# Mutating a minibinder against ribosomal protein uL18

The target was large ribosomal subunit protein uL18: MKYTRKDSIIKRHRRVRKKVFGTSERPRLSVFRSNMHIYAQVIDDTKQHTLVAASTLEAEVKSTIKSGANCDASIQIGKLIAQRSLEKGIEKVVFDRGGNLYHGRVKALAEAAREAGLDF

The starting design was a 73-residue helical minibinder: DNEELFSLLLSTAEYYAENGKEKELKLVLEDFLSVLKKAKKLSEENEKRFFSLVEKMPDESEEYEKRFKEALQ

Structure prediction before any mutation:
């Protein structure tokens, strides 16, 4: 019986997540889901400081979400994170989808944020 | 990996703490503790961030410390 170890073979099927880095001039817009909530934040990675955040756990957001449509919640968070960013003078971001293959909802959030005025 | 998720949750929590949104802060920390209970480990950097947030809520700090330890058991 022969044992074969191929330490380098696994590399080809790994979906390596690219690390997105935000600066003070172009901070990182990051989006993720945890439990039943959608989170978005704008982070200055040079200072490890969250400049802006928005999530579906906020009472203001809960009162405006009509149904359980996940895409509608994503659009609302995209608009809100953009509005809050612009109020703080943040116009340019780099988008970080977290390395996962998210469809629809992540894209809807990003498009809503662009429509609301964020440049990325 | 759970460390990126921990960092993102802490980033959101830090924003809420800075802006006086204590209810939202507590809700994010509930998500954090739920993830920690499954992961059973946390980096020293993110542990420090968690307890820095807990120090801002002195009335609840002993409860959060207990829940943190329980999550790691």
């Amino acid at each position: 019986m022969k044992y074969t170890r191929k330490d380098s073979i696994i590399k080809r099927h790994r979906r390596v997540r690219k690390k997105v880095f935000g600066t003070s001039e172009r901070p990182r817009l990051s989006v993720f889901r945890s439990n039943m909530h959608i989170y978005a934040q704008v982070i200055d990675d040079t200072k490890q400081h969250t400049l802006v955040a928005a999530s579906t756990l906020e009472a203001e957001v809960k009162s405006t979400i009509k149904s359980g449509a996940n895409c509608d919640a994503s659009i609302q968070i995209g608009k809100l994170i953009a509005q809050r960013s612009l109020e703080k003078g943040i116009e340019k971001v780099v988008f970080d989808r977290g390395g996962n293959l998210y469809h629809g909802r992540v894209k809807a959030l990003a498009e809503a944020a662009r429509e609301a005025g964020l440049d990325f | 990996d759970n460390e990126e998720l921990f960092s993102l949750l802490l980033s959101t929590a830090e924003y809420y703490a800075e802006n006086g949104k204590e209810k939202e802060l507590k809700l994010v920390l509930e998500d954090f503790l739920s993830v920690l209970k499954k992961a059973k480990k946390l980096s020293e950097e993110n542990e420090k961030r968690f307890f820095s947030l807990v120090e801002k809520m002195p009335d609840e700090s002993e409860e959060y410390e207990k829940r943190f330890k329980e999550a790691l058991q």

The target site centred on strands carrying Phe32, Tyr39, Gln41 and His49 through Ser55, flanked by loops with Ser34, His37, Leu57 and Glu58. The binder met it mainly with its first two helices. All structures and binding effects here were computed, not measured. Each design was compared with the incumbent, the best one up to that point.

## Leu5 to phenylalanine

The first design had phenylalanine in place of the binder's Leu5, which lay against target Phe32. Affinity was expected to stay about level. The ring also reached target Arg33 and Ser34, apparently to little benefit, and leucine stayed.

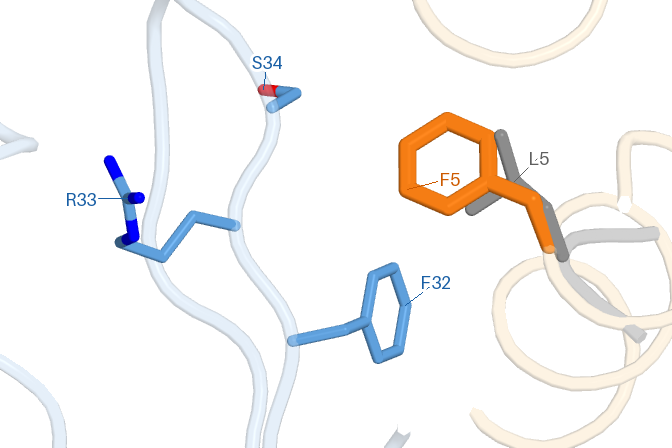
Phenylalanine in place of Leu5 near target Phe32, Arg33 and Ser34, with the old side chain gray, the new one orange and target residues blue. Dashes in these pictures mark polar contacts in a single prediction; the discussion ignores those that don't recur across predictions.

## Leu9 to methionine

Methionine went in place of Leu9, a first-helix residue touching target Phe32 and Tyr39. This was expected to enhance affinity, and the design became the incumbent. Met9 kept Phe32 but lost Tyr39 in this model, while the backbone of binder Leu8 gained a hydrogen bond to target Gln41. The flexible, unbranched side chain may have let the helix settle better.

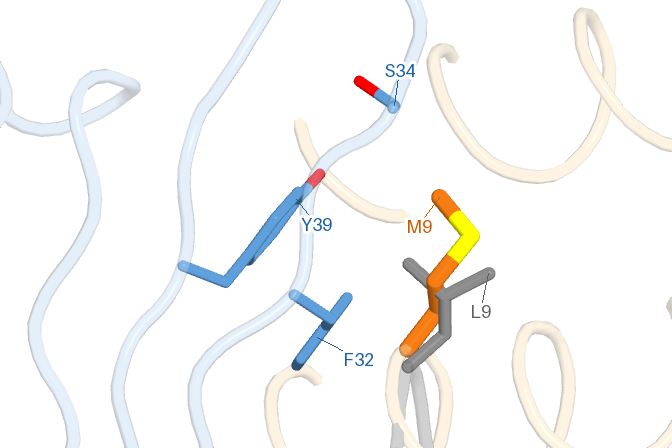
Methionine in place of Leu9, with target Phe32, Ser34 and Tyr39.

## Leu8 to methionine

Next came methionine in place of Leu8, which rested on target Phe32 besides bonding to Gln41. The mutation was expected to reduce affinity and was dropped. Met8 still touched Phe32, but the Gln41 bond disappeared, and binder Ser11 gained a backbone hydrogen bond to target Thr50. Perhaps the longer side chain lacked room.

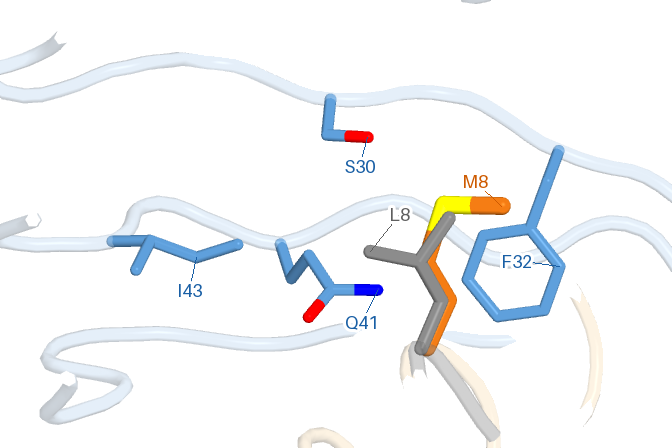
Methionine in place of Leu8, with target Ser30, Phe32, Gln41 and Ile43.

## Ser11 and Glu24 to aspartate, Leu27 to alanine

This design had aspartate in place of both Ser11 and Glu24, and alanine in place of Leu27. Ser11 had grazed target Gln41 and Thr50, while on the second helix Glu24 leaned on target Glu58 and Leu27 on target Leu57.

No real change in affinity was expected, so the incumbent stood. Asp11 remained marginal and Ala27 still reached Leu57. Asp24 bonded to the backbone of target Ala59 but sat near the like charge of Glu58, so gains and losses may have cancelled.

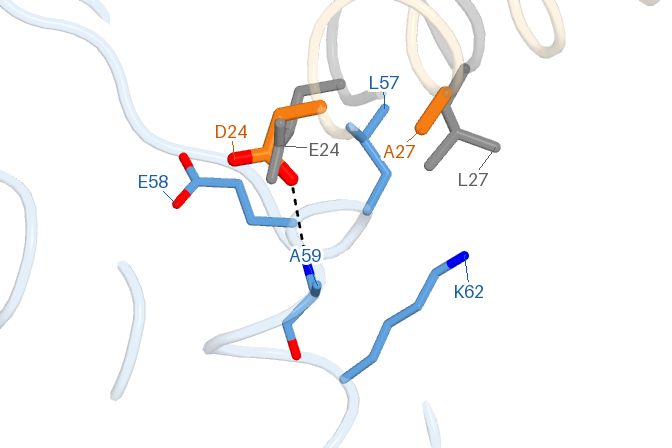
Aspartate in place of Glu24 and alanine in place of Leu27, with target Leu57, Glu58, Ala59 and Lys62.

## Tyr16 to leucine

The binder's Tyr16 hydrogen-bonded to target Ser55 and Glu58 and lay against the latter. Leucine in its place was expected to reduce affinity, and tyrosine was retained. Leu16 made no lasting contact with the target, probably because it had neither the reach nor the hydroxyl for this polar patch.

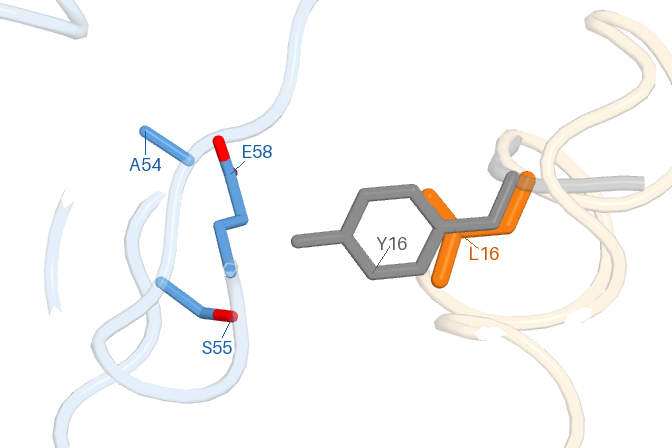
Leucine in place of Tyr16, with target Ala54, Ser55 and Glu58.

## Thr12 to valine

Valine went in place of Thr12, which sat on target Tyr39 and hydrogen-bonded to Gln41. The result was an expected enhancement of affinity and a new incumbent. Val12 gave up the bond but nestled against Phe32, Tyr39 and Gln41 of the target. Valine has nearly threonine's shape, with a methyl for the hydroxyl, which likely suited these aromatic surroundings.

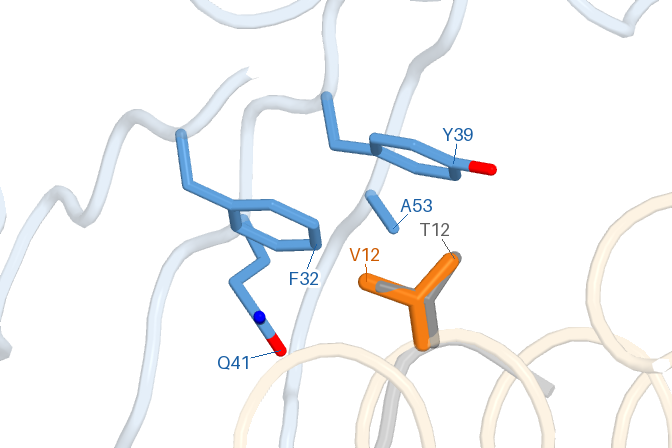
Valine in place of Thr12, with target Phe32, Tyr39, Gln41 and Alа53.

## Leu29 to phenylalanine

Leu29, on the binder's second helix, had no regular target partner. Phenylalanine in its place was expected to leave affinity much as it was. The ring found no partner either, and binder Val28 lost touch with target Tyr39. The mutation was not kept.

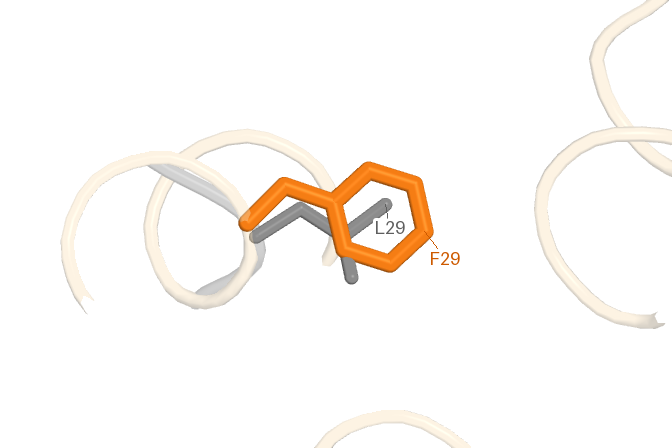
Phenylalanine in place of Leu29, with no target residue near enough to draw.

## Tyr15 to tryptophan

Tryptophan was tried in place of Tyr15, which lay along the target strand from Thr50 to Ala53. Expected affinity hardly moved, and the incumbent remained. Trp15 covered much the same stretch, bonded to the backbone of Leu51 and reached target Arg84. Binder Lys21 also came close to that arginine, and their repulsion may have offset any gain.

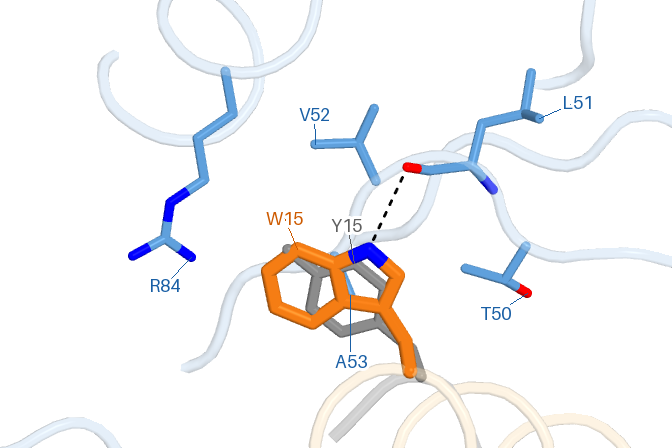
Tryptophan in place of Tyr15, with target Thr50 through Ala53 and Arg84.

## Leu8 to histidine, Ser11 to glutamine, Leu27 to arginine

Here histidine stood in place of Leu8, glutamine in place of Ser11 and arginine in place of Leu27. The old residues had met target Phe32 and Gln41, the fringe of Gln41 and Thr50, and Leu57, respectively.

Together they were expected to reduce affinity, and none was kept. Gln11 bonded to Gln41 and Arg27 to the Leu57 backbone, but position 8 lost its bond to Gln41, and Arg27 approached the positive target Lys62. Repulsion or an awkward histidine ring could have been responsible; their effects could not be separated.

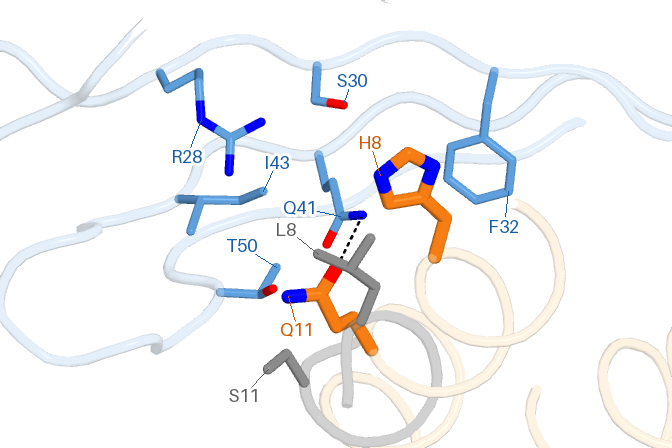
Histidine in place of Leu8 and glutamine in place of Ser11, with target residues including Phe32, Gln41 and Thr50.

## Glu4 to proline, Tyr15 to leucine, Leu27 to aspartate

This design put proline in place of Glu4, leucine in place of Tyr15 and aspartate in place of Leu27. Glu4 had been near the like-charged target Asp96, Tyr15 on the Thr50 strand and Leu27 on Leu57.

A large reduction in affinity was expected, and the set was discarded. Asp27 formed a salt bridge with target Lys62, but Pro4 had no stable contact, Leu15 touched only target Val52 and Ala53, and binder Glu18 lost its bond to target His49. Proline may also have disturbed the helix, though no single mutation could be blamed.

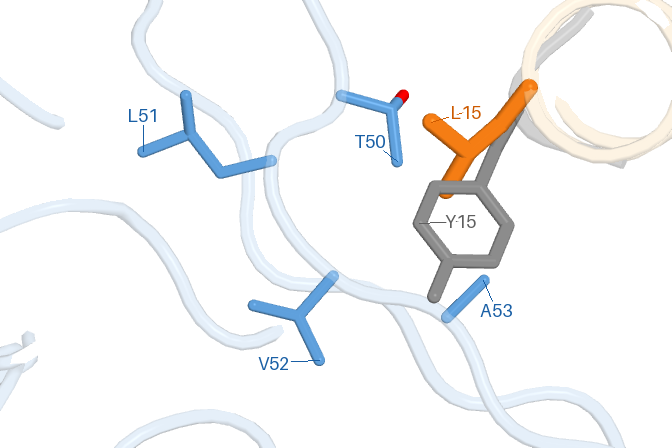
Leucine in place of Tyr15, with target Thr50 through Ala53.

## Glu4 to aspartate, Ser11 to phenylalanine, Tyr16 to threonine

Aspartate went in place of Glu4, near target Asp96; phenylalanine in place of Ser11, at the edge of target Gln41 and Thr50; and threonine in place of Tyr16, the partner of target Ser55 and Glu58.

The combination was expected to reduce affinity sharply and was rejected. The binder could not be placed reliably, so its contacts were unknown. Losing Tyr16 plausibly contributed, given the earlier leucine result.

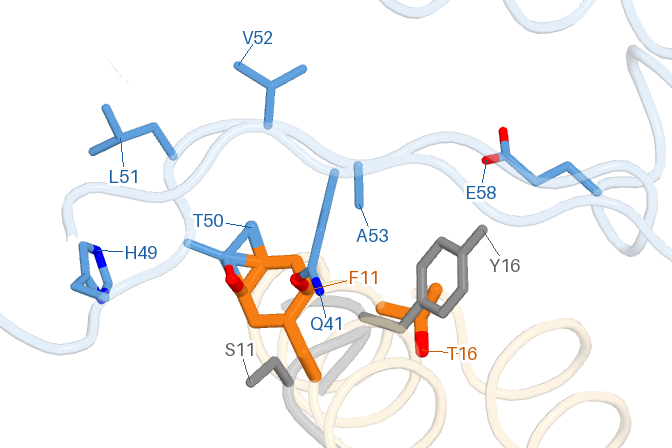
Phenylalanine in place of Ser11 and threonine in place of Tyr16, with target Gln41, His49 through Ala53, and Glu58.

## Tyr15 to asparagine

Asparagine took the place of Tyr15 along the target's Thr50 strand. Affinity was expected to be essentially unchanged, and the incumbent held. Asn15 touched Thr50 and Ala53 and bonded to the Thr50 backbone. That bond may have compensated for the smaller surface, so a ring seemed optional here.

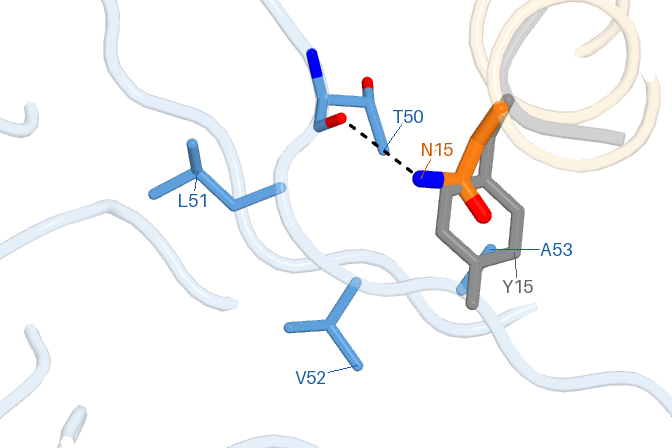
Asparagine in place of Tyr15, with target Thr50 through Ala53.

## Glu24 to glutamine

Glutamine in place of Glu24, which leaned on target Glu58, removed a negative charge from the second helix. It was expected to reduce affinity, so glutamate stayed. Gln24 leaned on Glu58 just as before, leaving the loss unexplained by contacts.

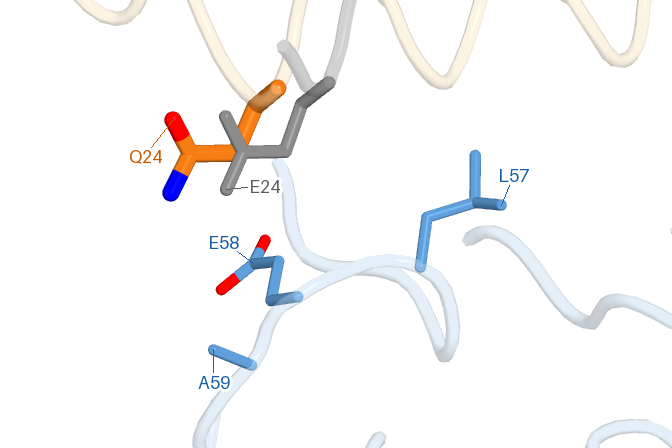
Glutamine in place of Glu24, with target Leu57, Glu58 and Ala59.

## Leu8 to phenylalanine

Phenylalanine went in place of Leu8, the neighbour of target Phe32 and Gln41. The expected reduction in affinity was large, and the mutation was abandoned. Phe8 kept the backbone bond to Gln41 and spread onto target Ser30, Val31 and Tyr39. However, binder Val12 lost target Phe32 and binder Tyr15 lost target Thr50, suggesting that the bulky ring wedged the helix out of position.

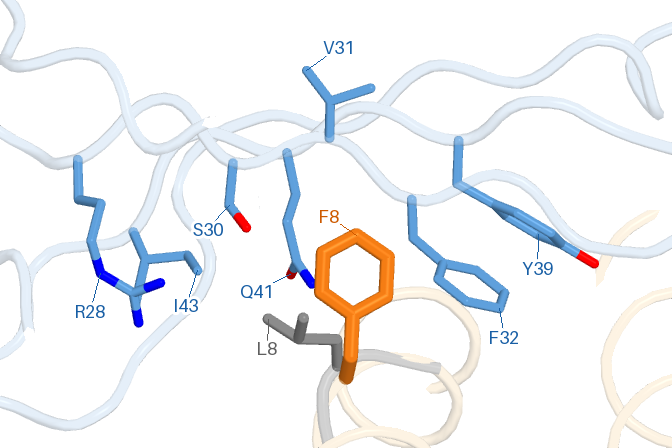
Phenylalanine in place of Leu8, with target residues including Ser30, Val31, Phe32, Tyr39 and Gln41.

## Leu8 to glycine, Tyr15 to tryptophan, Val35 to glutamate

This design had glycine in place of Leu8, tryptophan in place of Tyr15 and glutamate in place of Val35. Leu8 had met target Phe32 and Gln41, Tyr15 had covered the Thr50 strand, and second-helix Val35 had lacked any consistent contact.

The trio was expected to enhance affinity and became the incumbent. Gly8 only brushed the target, binder Val12 extended to target Ala53, and Trp15 repeated its earlier contacts. Glu35 touched target Ser34 and bonded to the backbone of Asn35. Since tryptophan alone had been neutral, the gain probably involved relieved crowding at position 8, the new loop contact, or the mutations acting together.

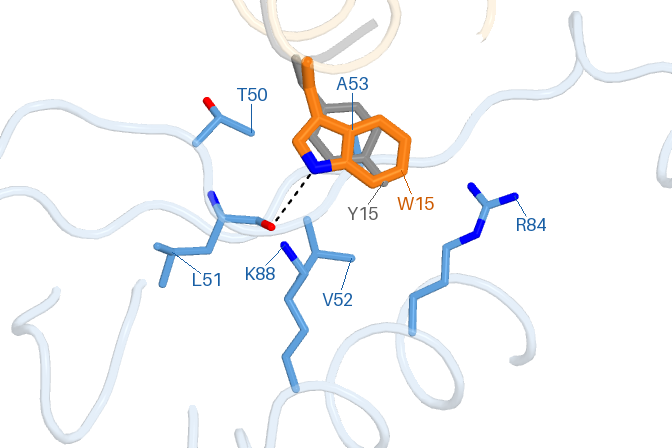
Tryptophan in place of Tyr15, with target Thr50 through Ala53, Arg84 and Lys88.

## Asp31 to glutamate

On the second helix, Asp31 bonded to target Ser34 and Tyr39 and rested against His37. Glutamate in its place was expected to reduce affinity and was not adopted. Glu31 kept only the Ser34 bond, binder Val28 lost target Tyr39, and binder Glu35 lost its loop contacts. The charge was the same, so the extra length was the likely problem.

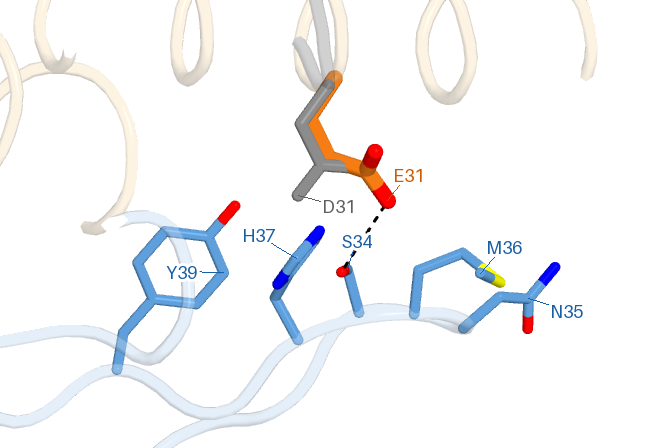
Glutamate in place of Asp31, with target Ser34 through His37 and Tyr39.

## Asp31 to threonine

Threonine was also tried in place of Asp31, the partner of target Ser34, His37 and Tyr39. A reduction in affinity was expected, and aspartate remained. Thr31 merely skimmed target Ser34, Tyr39 and Leu57, and binder Val28 again lost Tyr39. The site appeared to need a carboxylate at aspartate's reach.

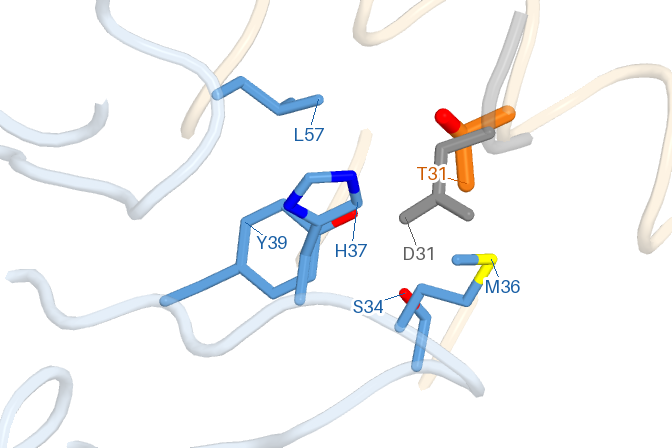
Threonine in place of Asp31, with target Ser34, Met36, His37, Tyr39 and Leu57.

## The resulting design and what uL18 favored

The best design overall carried Gly8, Met9, Val12, Trp15 and Glu35: DNEELFSGMLSVAEWYAENGKEKELKLVLEDFLSELKKAKKLSEENEKRFFSLVEKMPDESEEYEKRFKEALQ

Its interface was modelled with confidence, and its affinity was expected to be greatly enhanced over the starting design's.

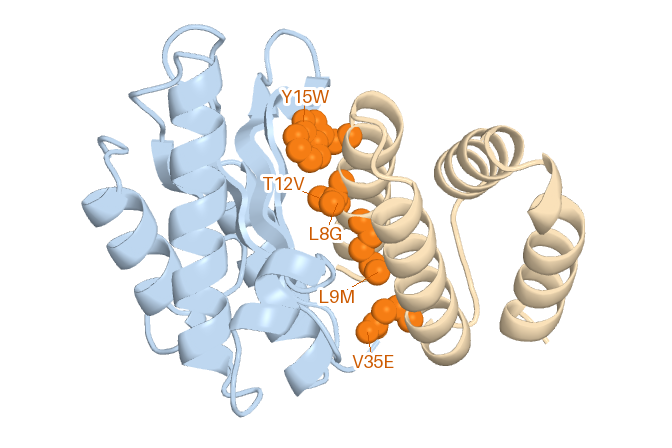
The whole final complex, with the target pale blue, the binder pale orange and side chains that differ from the start as orange spheres.

The predictions favored nonpolar side chains over target Phe32 and Tyr39, supplied by binder Leu5, Met9 and Val12, with Leu27 and Val28 covering target Leu57. They also favored closely fitted polar partners: binder Tyr16 for target Ser55 and Glu58, and binder Asp31 for target Ser34 and Tyr39. Position 15 accepted tyrosine, tryptophan or asparagine along the Thr50 strand. Gly8 and Glu35 were supported only in combination.

The changes to avoid, by these predictions, were methionine or a ring at binder position 8, loss of Tyr16, glutamine in place of Glu24, and a longer or uncharged residue in place of Asp31. Added contact was no guarantee of better predicted binding if it displaced the neighbouring residues.